# Designing a minibinder for the helical face of BH0655

The binder covers a largely helical surface of BH0655, a putative HTH-type transcriptional regulator from Bacteroidota. Leucine, isoleucine and methionine side chains form a hydrophobic patch there, bordered by polar and charged residues. The 63-residue binder lays two helices across it.

Target sequence: MKETYCTAHLRSISDTLELIGGKWKLLIMTLLFSESPMRFSEIQRALGTITPRMLSKELKELELNELIERRVYPTMPVSVDYRLTDYGRSLDSVMVALGDWGKQHRKRIMHPAKEEAVPA

Starting binder sequence: SKEERKRLEVLGVLATAFAEVRGVQREAREEGRSGEDALREIVSAASEIFDTAFSIIEEILNS

This is the structural model for those sequences.
């Protein structure tokens, strides 16, 4: 049981890194956290240099991983927007908390005296 | 293990980058900056932060 838990945990870490390991994915999530919802063209304009093909691919991957949702509205013409899911928002909070913890852990290991090694 | 330590370091670098990007977004909001120009400024800053993070990650994975 514990060995199985450790293996699953390591795979979960690897899966997380794959989910957020692309620069475009991180920038899209950043945009949707700042401004939500956004239309495809609004996202593309904010990112600047991304091609429509690449943006479509990145949005599809984020949607398949349930980090964003694509909403279709019955307007004329049909309108579509994108927004962070609750899951996508929760991942952000976990990453920020982990970053803060990691800085504190690194300080404990890096030996405090090193930061004060050069007196005036 | 060494491989496990590398994966945790990579995750930590990304997590730190996330926190830095949130600081940029917070600052823009507090300064009342909004609209398309504000979003492009946030993307530009975030892009630089993530580029630095990925450079560090590359060093970790190749060490």
């Amino acid at each position: 049981m514990k060995e199985t838990y450790c293996t699953a945990h390591l795979r979960s870490i690897s899966d997380t890194l794959e989910l957020i390991g692309g620069k475009w994915k991180l920038l899209i999530m950043t945009l949707l956290f700042s401004e939500s919802p956004m239309r495809f063209s609004e996202i593309q304009r904010a990112l600047g240099t991304i091609t429509p093909r690449m943006l479509s691919k990145e949005l599809k991957e984020l949607e398949l991983n349930e980090l964003i949702e694509r909403r279709v509205y019955p307007t004329m013409p049909v309108s579509v927007d994108y927004r962070l899911t609750d899951y996508g928002r929760s991942l952000d909070s976990v990453m920020v908390a982990l970053g803060d913890w990691g800085k504190q852990h690194r300080k404990r290991i890096m030996h405090p005296a090193k930061e004060e090694a050069v007196p005036a | 293990s060494k491989e496990e330590r590398k994966r945790l370091e990579v995750l930590g670098v990304l997590a730190t980058a996330f926190a830095e990007v949130r600081g940029v977004q917070r600052e823009a909001r507090e300064e009342g900056r909004s609209g398309e120009d504000a979003l492009r400024e946030i993307v530009s800053a975030a892009s630089e932060i993530f580029d630095t993070a990925f450079s560090i990650i590359e060093e970790i994975l190749n060490s």

Every structure and outcome here is computed, and none is measured. Each trial makes substitutions in the baseline, the best binder so far.

## Trial 1

Would Arg7Glu with Phe50Tyr be a step backward for this binder?

Result: No, a predicted step forward. On helix 1, Arg7 only grazes target Leu17, and Glu7 brushes Leu10, Ile13 and Ser14 as well. On helix 2, Tyr50 keeps the phenylalanine's packing against target Leu26 and Leu27 while adding a hydroxyl. These small differences do not clearly explain the gain. Both substitutions enter the baseline.

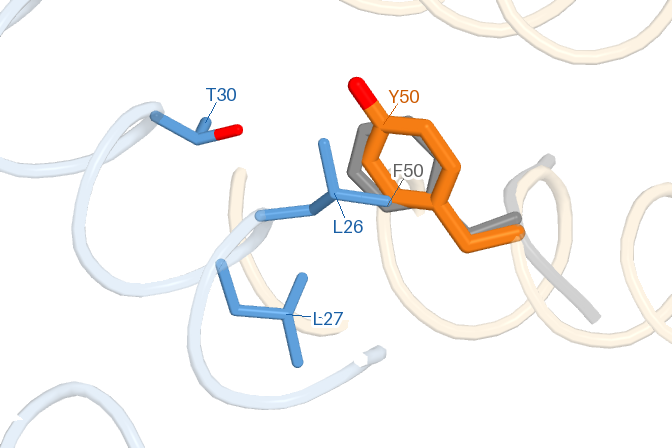
Phe50Tyr, with the old side chain gray, the new one orange, and target Leu26, Leu27 and Thr30 blue. Each close-up shows one of several predicted models, with close polar atoms joined by dashes; a bond that most other predictions lack is treated as absent in the text.

## Trial 2

How would you summarise the binding consequence of Gln25Leu, Val43Leu and Ile60Val?

Result: Greatly reduced predicted binding. Leucine cannot make Gln25's hydrogen bonds to target Ser34 and the Thr30 backbone. Val43 nestles against target Leu31 and Leu47, whereas the longer Leu43 meets Ala46 instead. Position 60 makes no lasting contact, so the other two are likelier causes. The baseline stands.

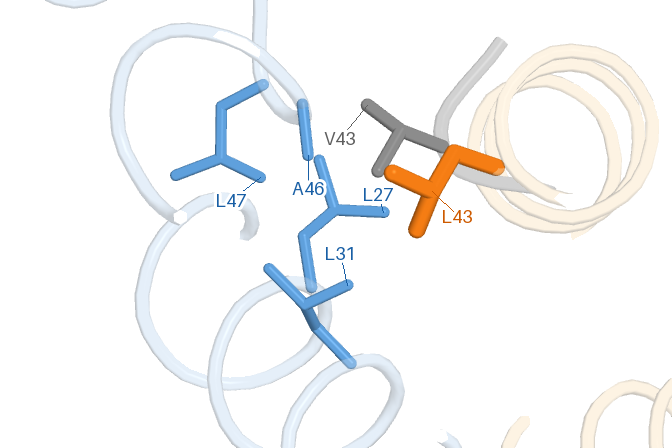
Val43Leu beside target Leu27, Leu31, Ala46 and Leu47.

## Trial 3

True or false: would Leu14Phe, Ser47Asp and Asp51Ala together outperform the baseline?

Result: False, the variant is predicted to underperform. Phe14 rests more fully on target Leu17 and Leu26 than leucine does. Asp47 replaces serine's hydrogen bond to target Lys23 with a salt bridge, but Ala51 gives up the existing bridge to that lysine. Moving the charge one helical turn may be a poor trade, though the ring could also be responsible. None is kept.

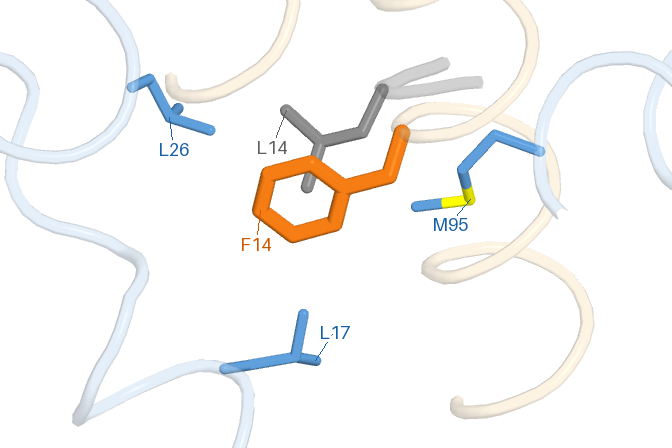
Leu14Phe with target Leu17, Leu26 and Met95.

## Trial 4

How does Gln25Leu with Ile56Glu look for binding?

Result: Poor; modelled binding deteriorates. Leu25 lies against target Thr30 and Ser34 but again lacks glutamine's hydrogen bonds. Position 56 stays off the interface, which suggests that nonpolar contact alone serves this polar spot badly. The pair is dropped.

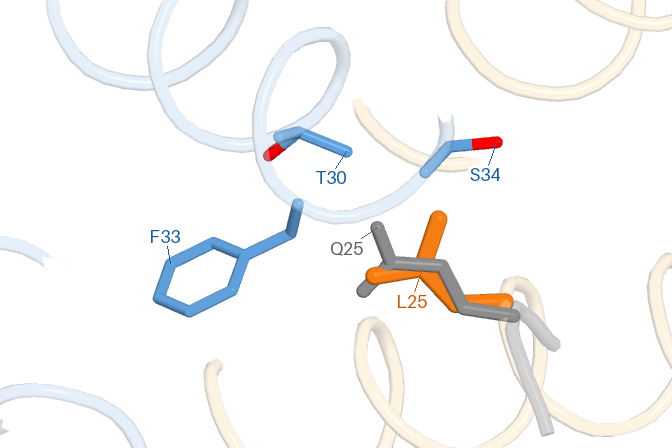
Gln25Leu near target Thr30, Phe33 and Ser34.

## Trial 5

Evaluate Val10Glu with Arg22Val: better binder, worse binder, or equivalent?

Result: A far worse binder, as predicted. Arg22 leans on target Phe33 and forms a salt bridge with Asp92, which the short, neutral valine hardly reaches. Glu10 loosens valine's contact with target Leu17, and the binder shifts position. The lost bridge is a plausible cause, though it is not tested alone. Neither substitution is retained.

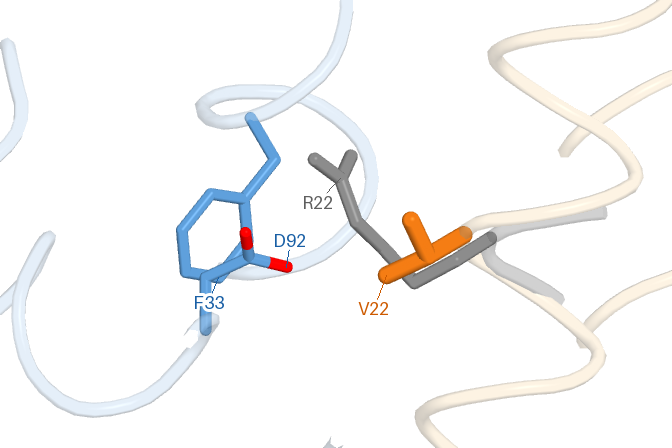
Arg22Val with target Phe33 and Asp92.

## Trial 6

What verdict describes the predicted binding consequence of Gly12Leu, Phe18Trp and Phe54Leu?

Result: Improvement. Leu12 reaches target Leu98 and Trp101, where glycine offers no contact. Phe18 touches target Phe33, Asp92 and Met95; the larger Trp18 leaves Phe33, adds Ile20, Leu26 and Leu91, and hydrogen-bonds to Asp92. An indole, with its broad ring and NH donor, seems well suited to a hydrophobic site edged by an acid. Leu54 keeps only target Lys23 of the phenylalanine's wider contacts. All three are carried forward and share the credit.

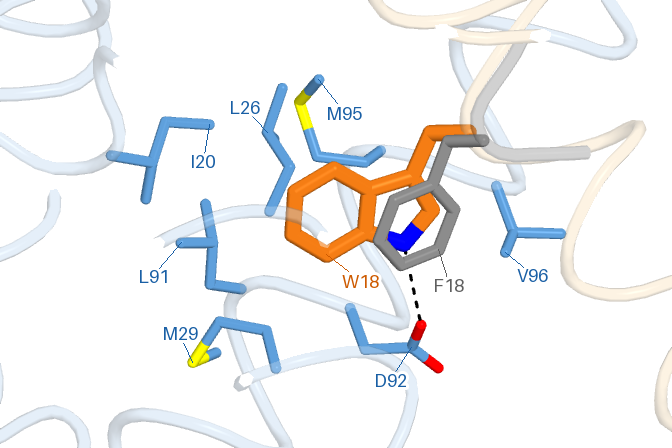
Phe18Trp among target Ile20, Leu26, Leu91, Asp92 and Met95.

## Trial 7

Would Glu7Asp with Gln25Lys set this binder back?

Result: Yes, predicted binding worsens. Asp7 retains the contact with target Ile13 and adds Leu17. Lys25 lies against target Phe33, abandoning glutamine's hydrogen bonds to Thr30 and Ser34. It gains no polar partner in return, which may explain the decline. The baseline is unchanged.

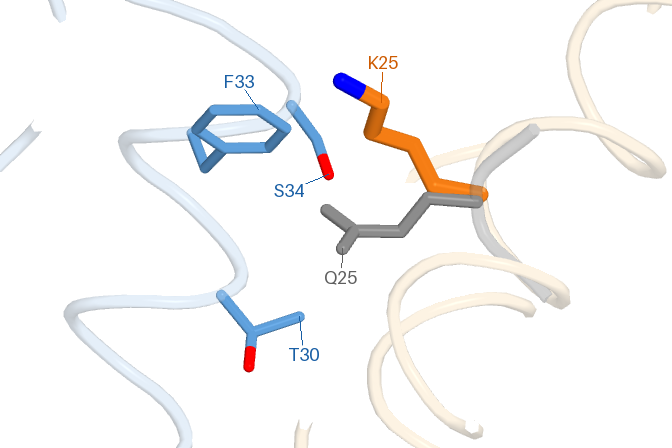
Gln25Lys beside target Thr30, Phe33 and Ser34.

## Trial 8

In summary, what do Gln25Arg and Tyr50Phe do to binding?

Result: Essentially unaltered binding is predicted. Arg25 also loses glutamine's hydrogen bonds, but it stretches along target Thr30, Phe33 and Ser34 and forms a salt bridge with Asp92, perhaps compensating. Phe50 touches target Leu27 in addition to the Leu26 that tyrosine covers in this baseline. Neither is adopted.

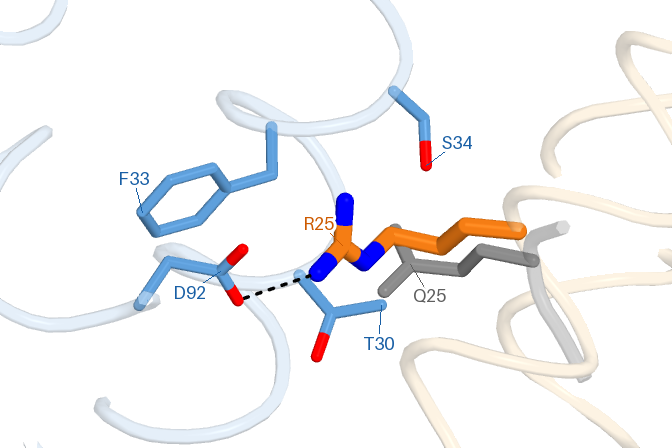
Gln25Arg with target Thr30, Phe33, Ser34 and Asp92.

## Trial 9

True or false: would Val10Ala with Thr16Glu bind better than the baseline?

Result: True, it is expected to outperform it. Thr16 only skims target Gly99 and Lys103, while Glu16 settles against Gly99 and forms a salt bridge with Arg106. Position 10 has little contact either way, with alanine just grazing target Leu17. The new charge pair is therefore the likelier explanation. Both join the baseline.

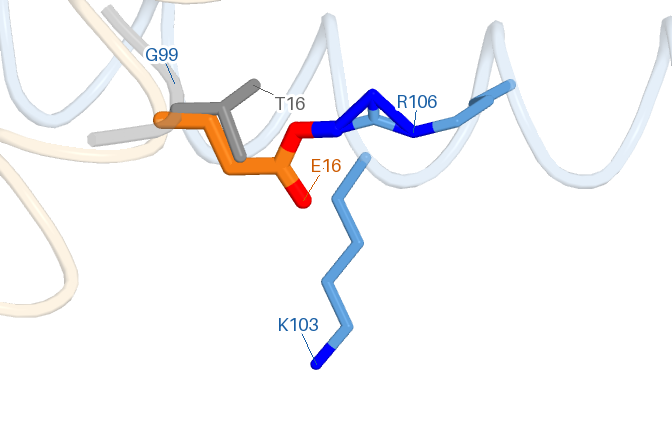
Thr16Glu near target Gly99, Lys103 and Arg106.

## Trial 10

How do Leu11Ile and Leu12Ile look for binding?

Result: Unremarkable, with predicted binding about unchanged. Ile11 meets the same target residues as leucine (Ile13, Leu17, Met95 and Leu98), and Ile12 still covers Leu98. This hydrophobic stretch apparently accepts either branching pattern. The leucines stay.

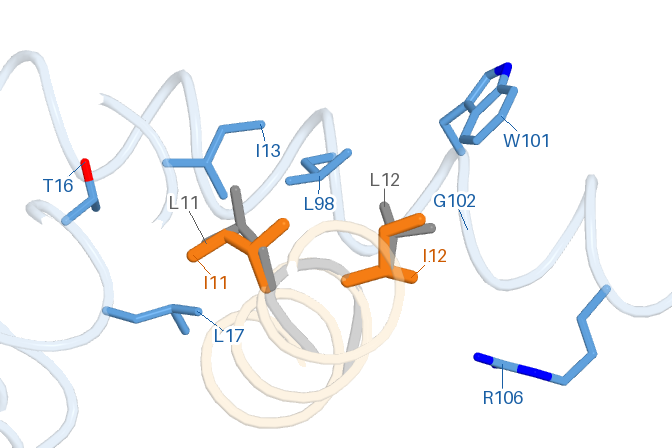
Leu11Ile and Leu12Ile with target Ile13, Leu17, Leu98 and Trp101.

## Trial 11

Evaluate Leu14Phe, Ala15Phe and Val43Lys together: better, worse, or equivalent?

Result: A much worse predicted binder, with no reliable bound arrangement from which to read new contacts. In the baseline, Leu14 contacts target Leu17, Ile20, Leu26 and Met95, Ala15 fits against Met95 and Leu98, and Val43 meets Leu31 and Leu47. The rings may crowd the first two sites, while lysine would bring charge to the third. All are discarded.

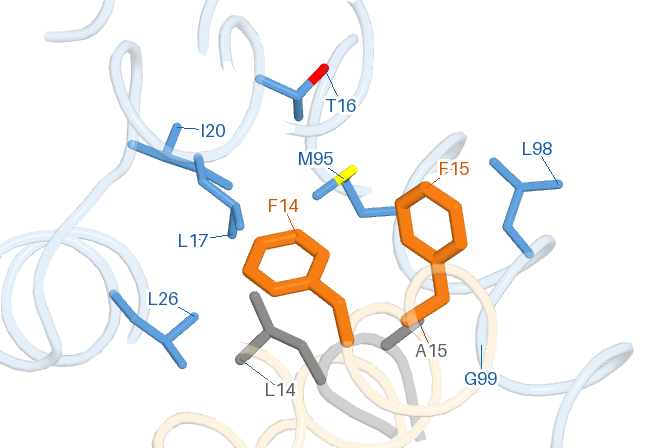
Leu14Phe and Ala15Phe with target Leu17, Ile20, Leu26, Met95 and Leu98.

## Trial 12

What is the predicted effect of Val43Tyr with Asp51Arg?

Result: Decline, and a large one. Tyr43 trades target Leu31 for Leu27 and hydrogen-bonds to the Leu47 backbone, while nearby binder Arg40 loses its hold on target Arg45 and Ala46. Arg51 forfeits the salt bridge to target Lys23, whose charge it now shares. Both bulk and charge reversal could contribute. The baseline stands.

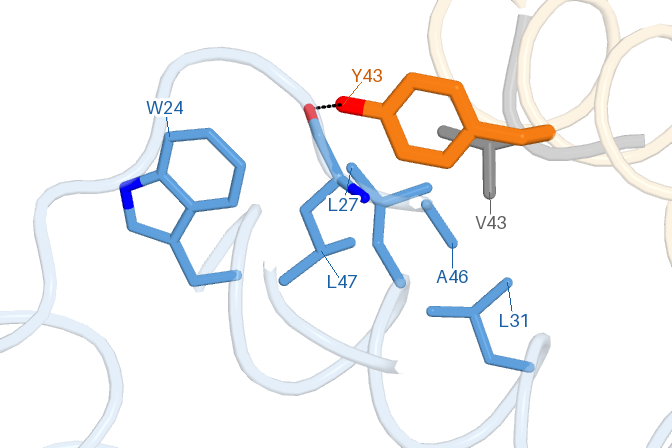
Val43Tyr among target Trp24, Leu27, Leu31, Ala46 and Leu47.

## Trial 13

Would Arg29Thr with Ala46Glu be a step backward?

Result: Yes, computed binding worsens sharply, and the binder cannot be placed with confidence. Arg29 has no persistent partner in the baseline, while Ala46 sits just within reach of target Leu27 and Thr30. There may be no room for a charged glutamate there, although the contacts cannot confirm this. Neither is kept.

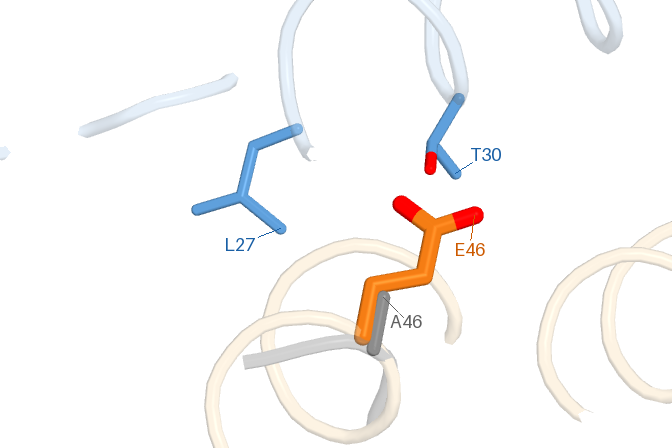
Ala46Glu, overlaid on the baseline's pose, with target Leu27 and Thr30.

## Trial 14

How would you sum up the binding effect of Glu7Asn with Arg40Pro?

Result: Roughly unaltered predicted binding. Asn7 rests on target Ile13 and Leu17, where glutamate makes only glancing contacts. Pro40 gives up arginine's hydrogen bond to the target Arg45 backbone and its contact with Ala46, and binder Glu36 loses its salt bridge to Arg45. Those links may be dispensable, or offset by Asn7. The baseline is retained.

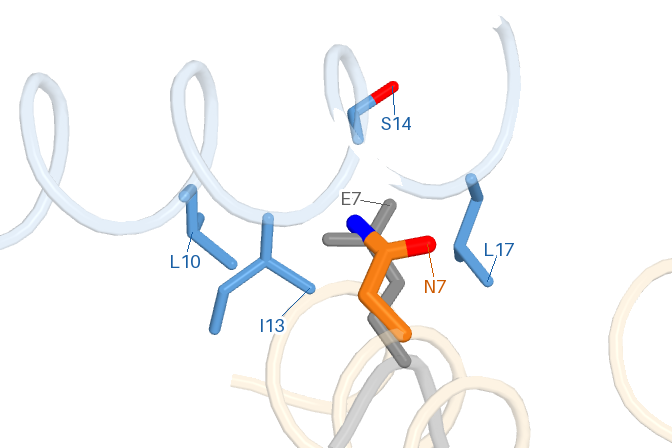
Glu7Asn beside target Leu10, Ile13, Ser14 and Leu17.

## Trial 15

True or false: would Leu12Met, Trp18Phe and Leu39Tyr together beat the baseline?

Result: False, the variant is predicted to fall far short. Met12 preserves the contact with target Leu98. Phe18 picks up target Val96 but loses Leu91 and the hydrogen bond to Asp92. Tyr39 hydrogen-bonds to target Glu35 but surrenders leucine's contact with Leu31. Positions 18 and 39 thus seem the likelier causes. None is carried forward.

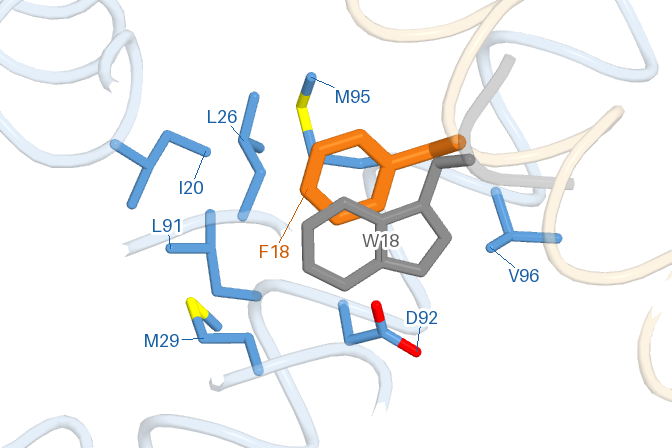
Trp18Phe among target Ile20, Leu26, Leu91, Asp92, Met95 and Val96.

## Trial 16

How does Glu4Val with Leu12Phe look for binding?

Result: Unremarkable; modelled binding is much the same. Val4 finds target Leu10, where glutamate has no steady partner, and Phe12 exchanges target Leu98 for Trp101 and Gly102. Extra hydrophobic surface here appears to bring little. Neither is adopted.

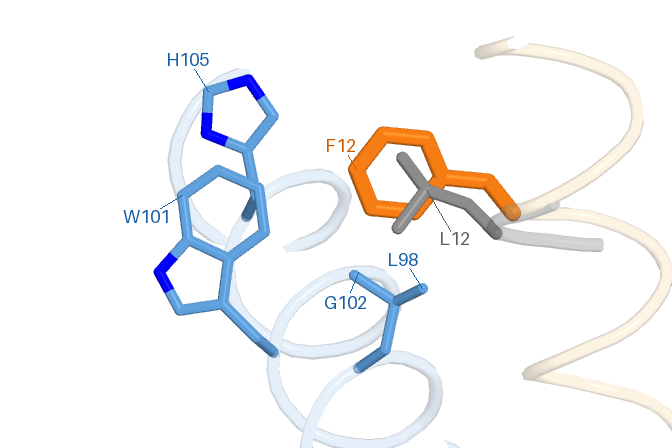
Leu12Phe with target Leu98, Trp101, Gly102 and His105.

## Trial 17

Evaluate Leu12Ser, Arg22Phe and Arg40Glu: better binder, worse binder, or equivalent?

Result: A far worse binder is predicted. Ser12 lets go of target Leu98, and Glu40 of Arg45 and Ala46. Phe22 touches target Asp92 but cannot pair with its charge, and it loses Phe33 and Val96. Since trial 14 tolerates losing Arg40, suspicion falls more on positions 12 and 22. All are dropped.

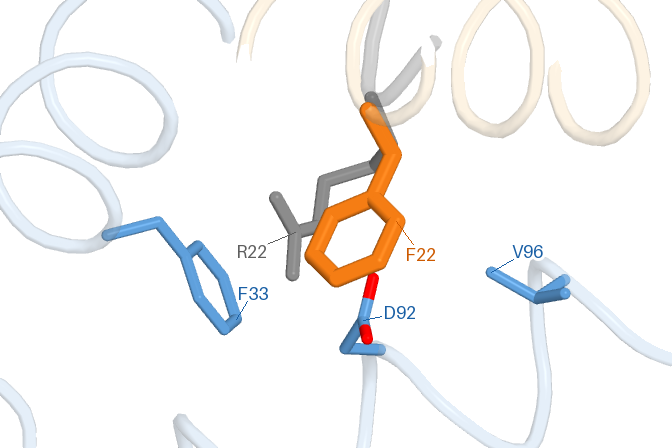
Arg22Phe near target Phe33, Asp92 and Val96.

## Trial 18

Which verdict captures the predicted effect of Leu11Gln, Trp18Ile and Val43Leu?

Result: Decline. It is steep, and no trustworthy complex emerges. Glutamine would put a polar group where Leu11 meets target Ile13, Leu17, Met95 and Leu98. Isoleucine lacks Trp18's reach and its hydrogen bond to target Asp92, and Leu43 may again fit poorly by target Leu31 and Leu47. Their effects cannot be separated, and the baseline stands.

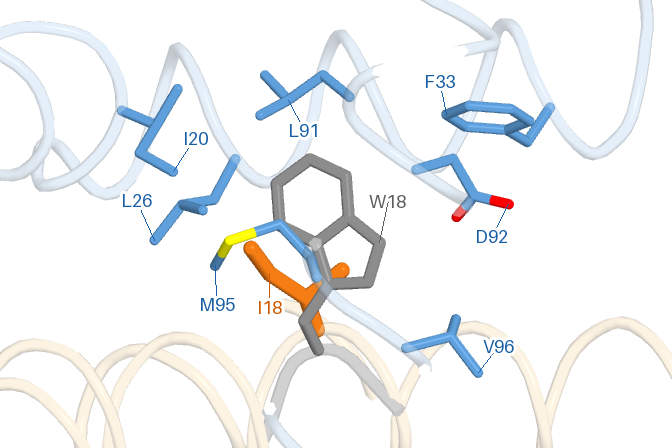
Trp18Ile, overlaid on the baseline's pose, with target Ile20, Leu26, Leu91, Asp92 and Met95.

## What this target wants from a binder

The best design comes from trial 9 and is predicted to bind far better than the start. It carries Arg7Glu, Val10Ala, Gly12Leu, Thr16Glu, Phe18Trp, Phe50Tyr and Phe54Leu.

Final binder sequence: SKEERKELEALLVLAEAWAEVRGVQREAREEGRSGEDALREIVSAASEIYDTALSIIEEILNS

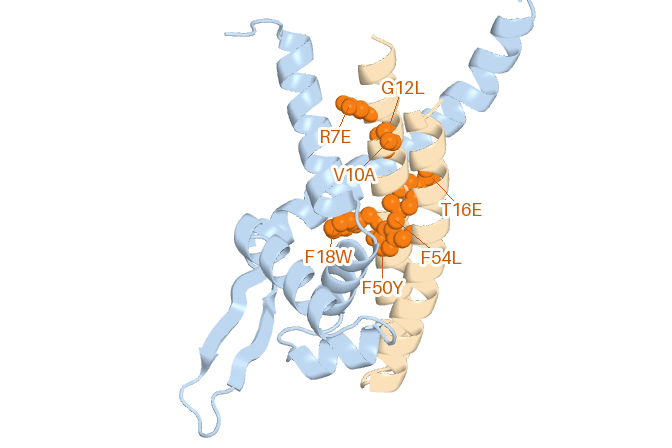
The final complex, with the target pale blue, the binder pale orange, and side chains that differ from the start as orange spheres.

On binder helix 1, the predictions favor a hydrophobic face against target Leu17, Ile20, Met95 and Leu98: leucine or isoleucine at 11, a sizeable nonpolar residue at 12, Leu14, a small Ala15, and Trp18, which also hydrogen-bonds to target Asp92. On helix 2, they favor Leu39 and a compact Val43 against target Leu31, and an aromatic ring at 50 against target Leu26.

Around that core, they favor matched polar partners: Glu16 for target Arg106, Arg22 for target Asp92, Gln25 for target Thr30 and Ser34, and Ser47 and Asp51 for target Lys23. Arginine appears tolerable at 25.

They disfavor variants that enlarge binder positions 14, 15, 43 or 46, shrink Trp18, make 11 or 12 polar, put leucine or lysine at 25, or remove the salt bridges at 22 and 51. Because the substitutions come in groups, each of these preferences remains an inference.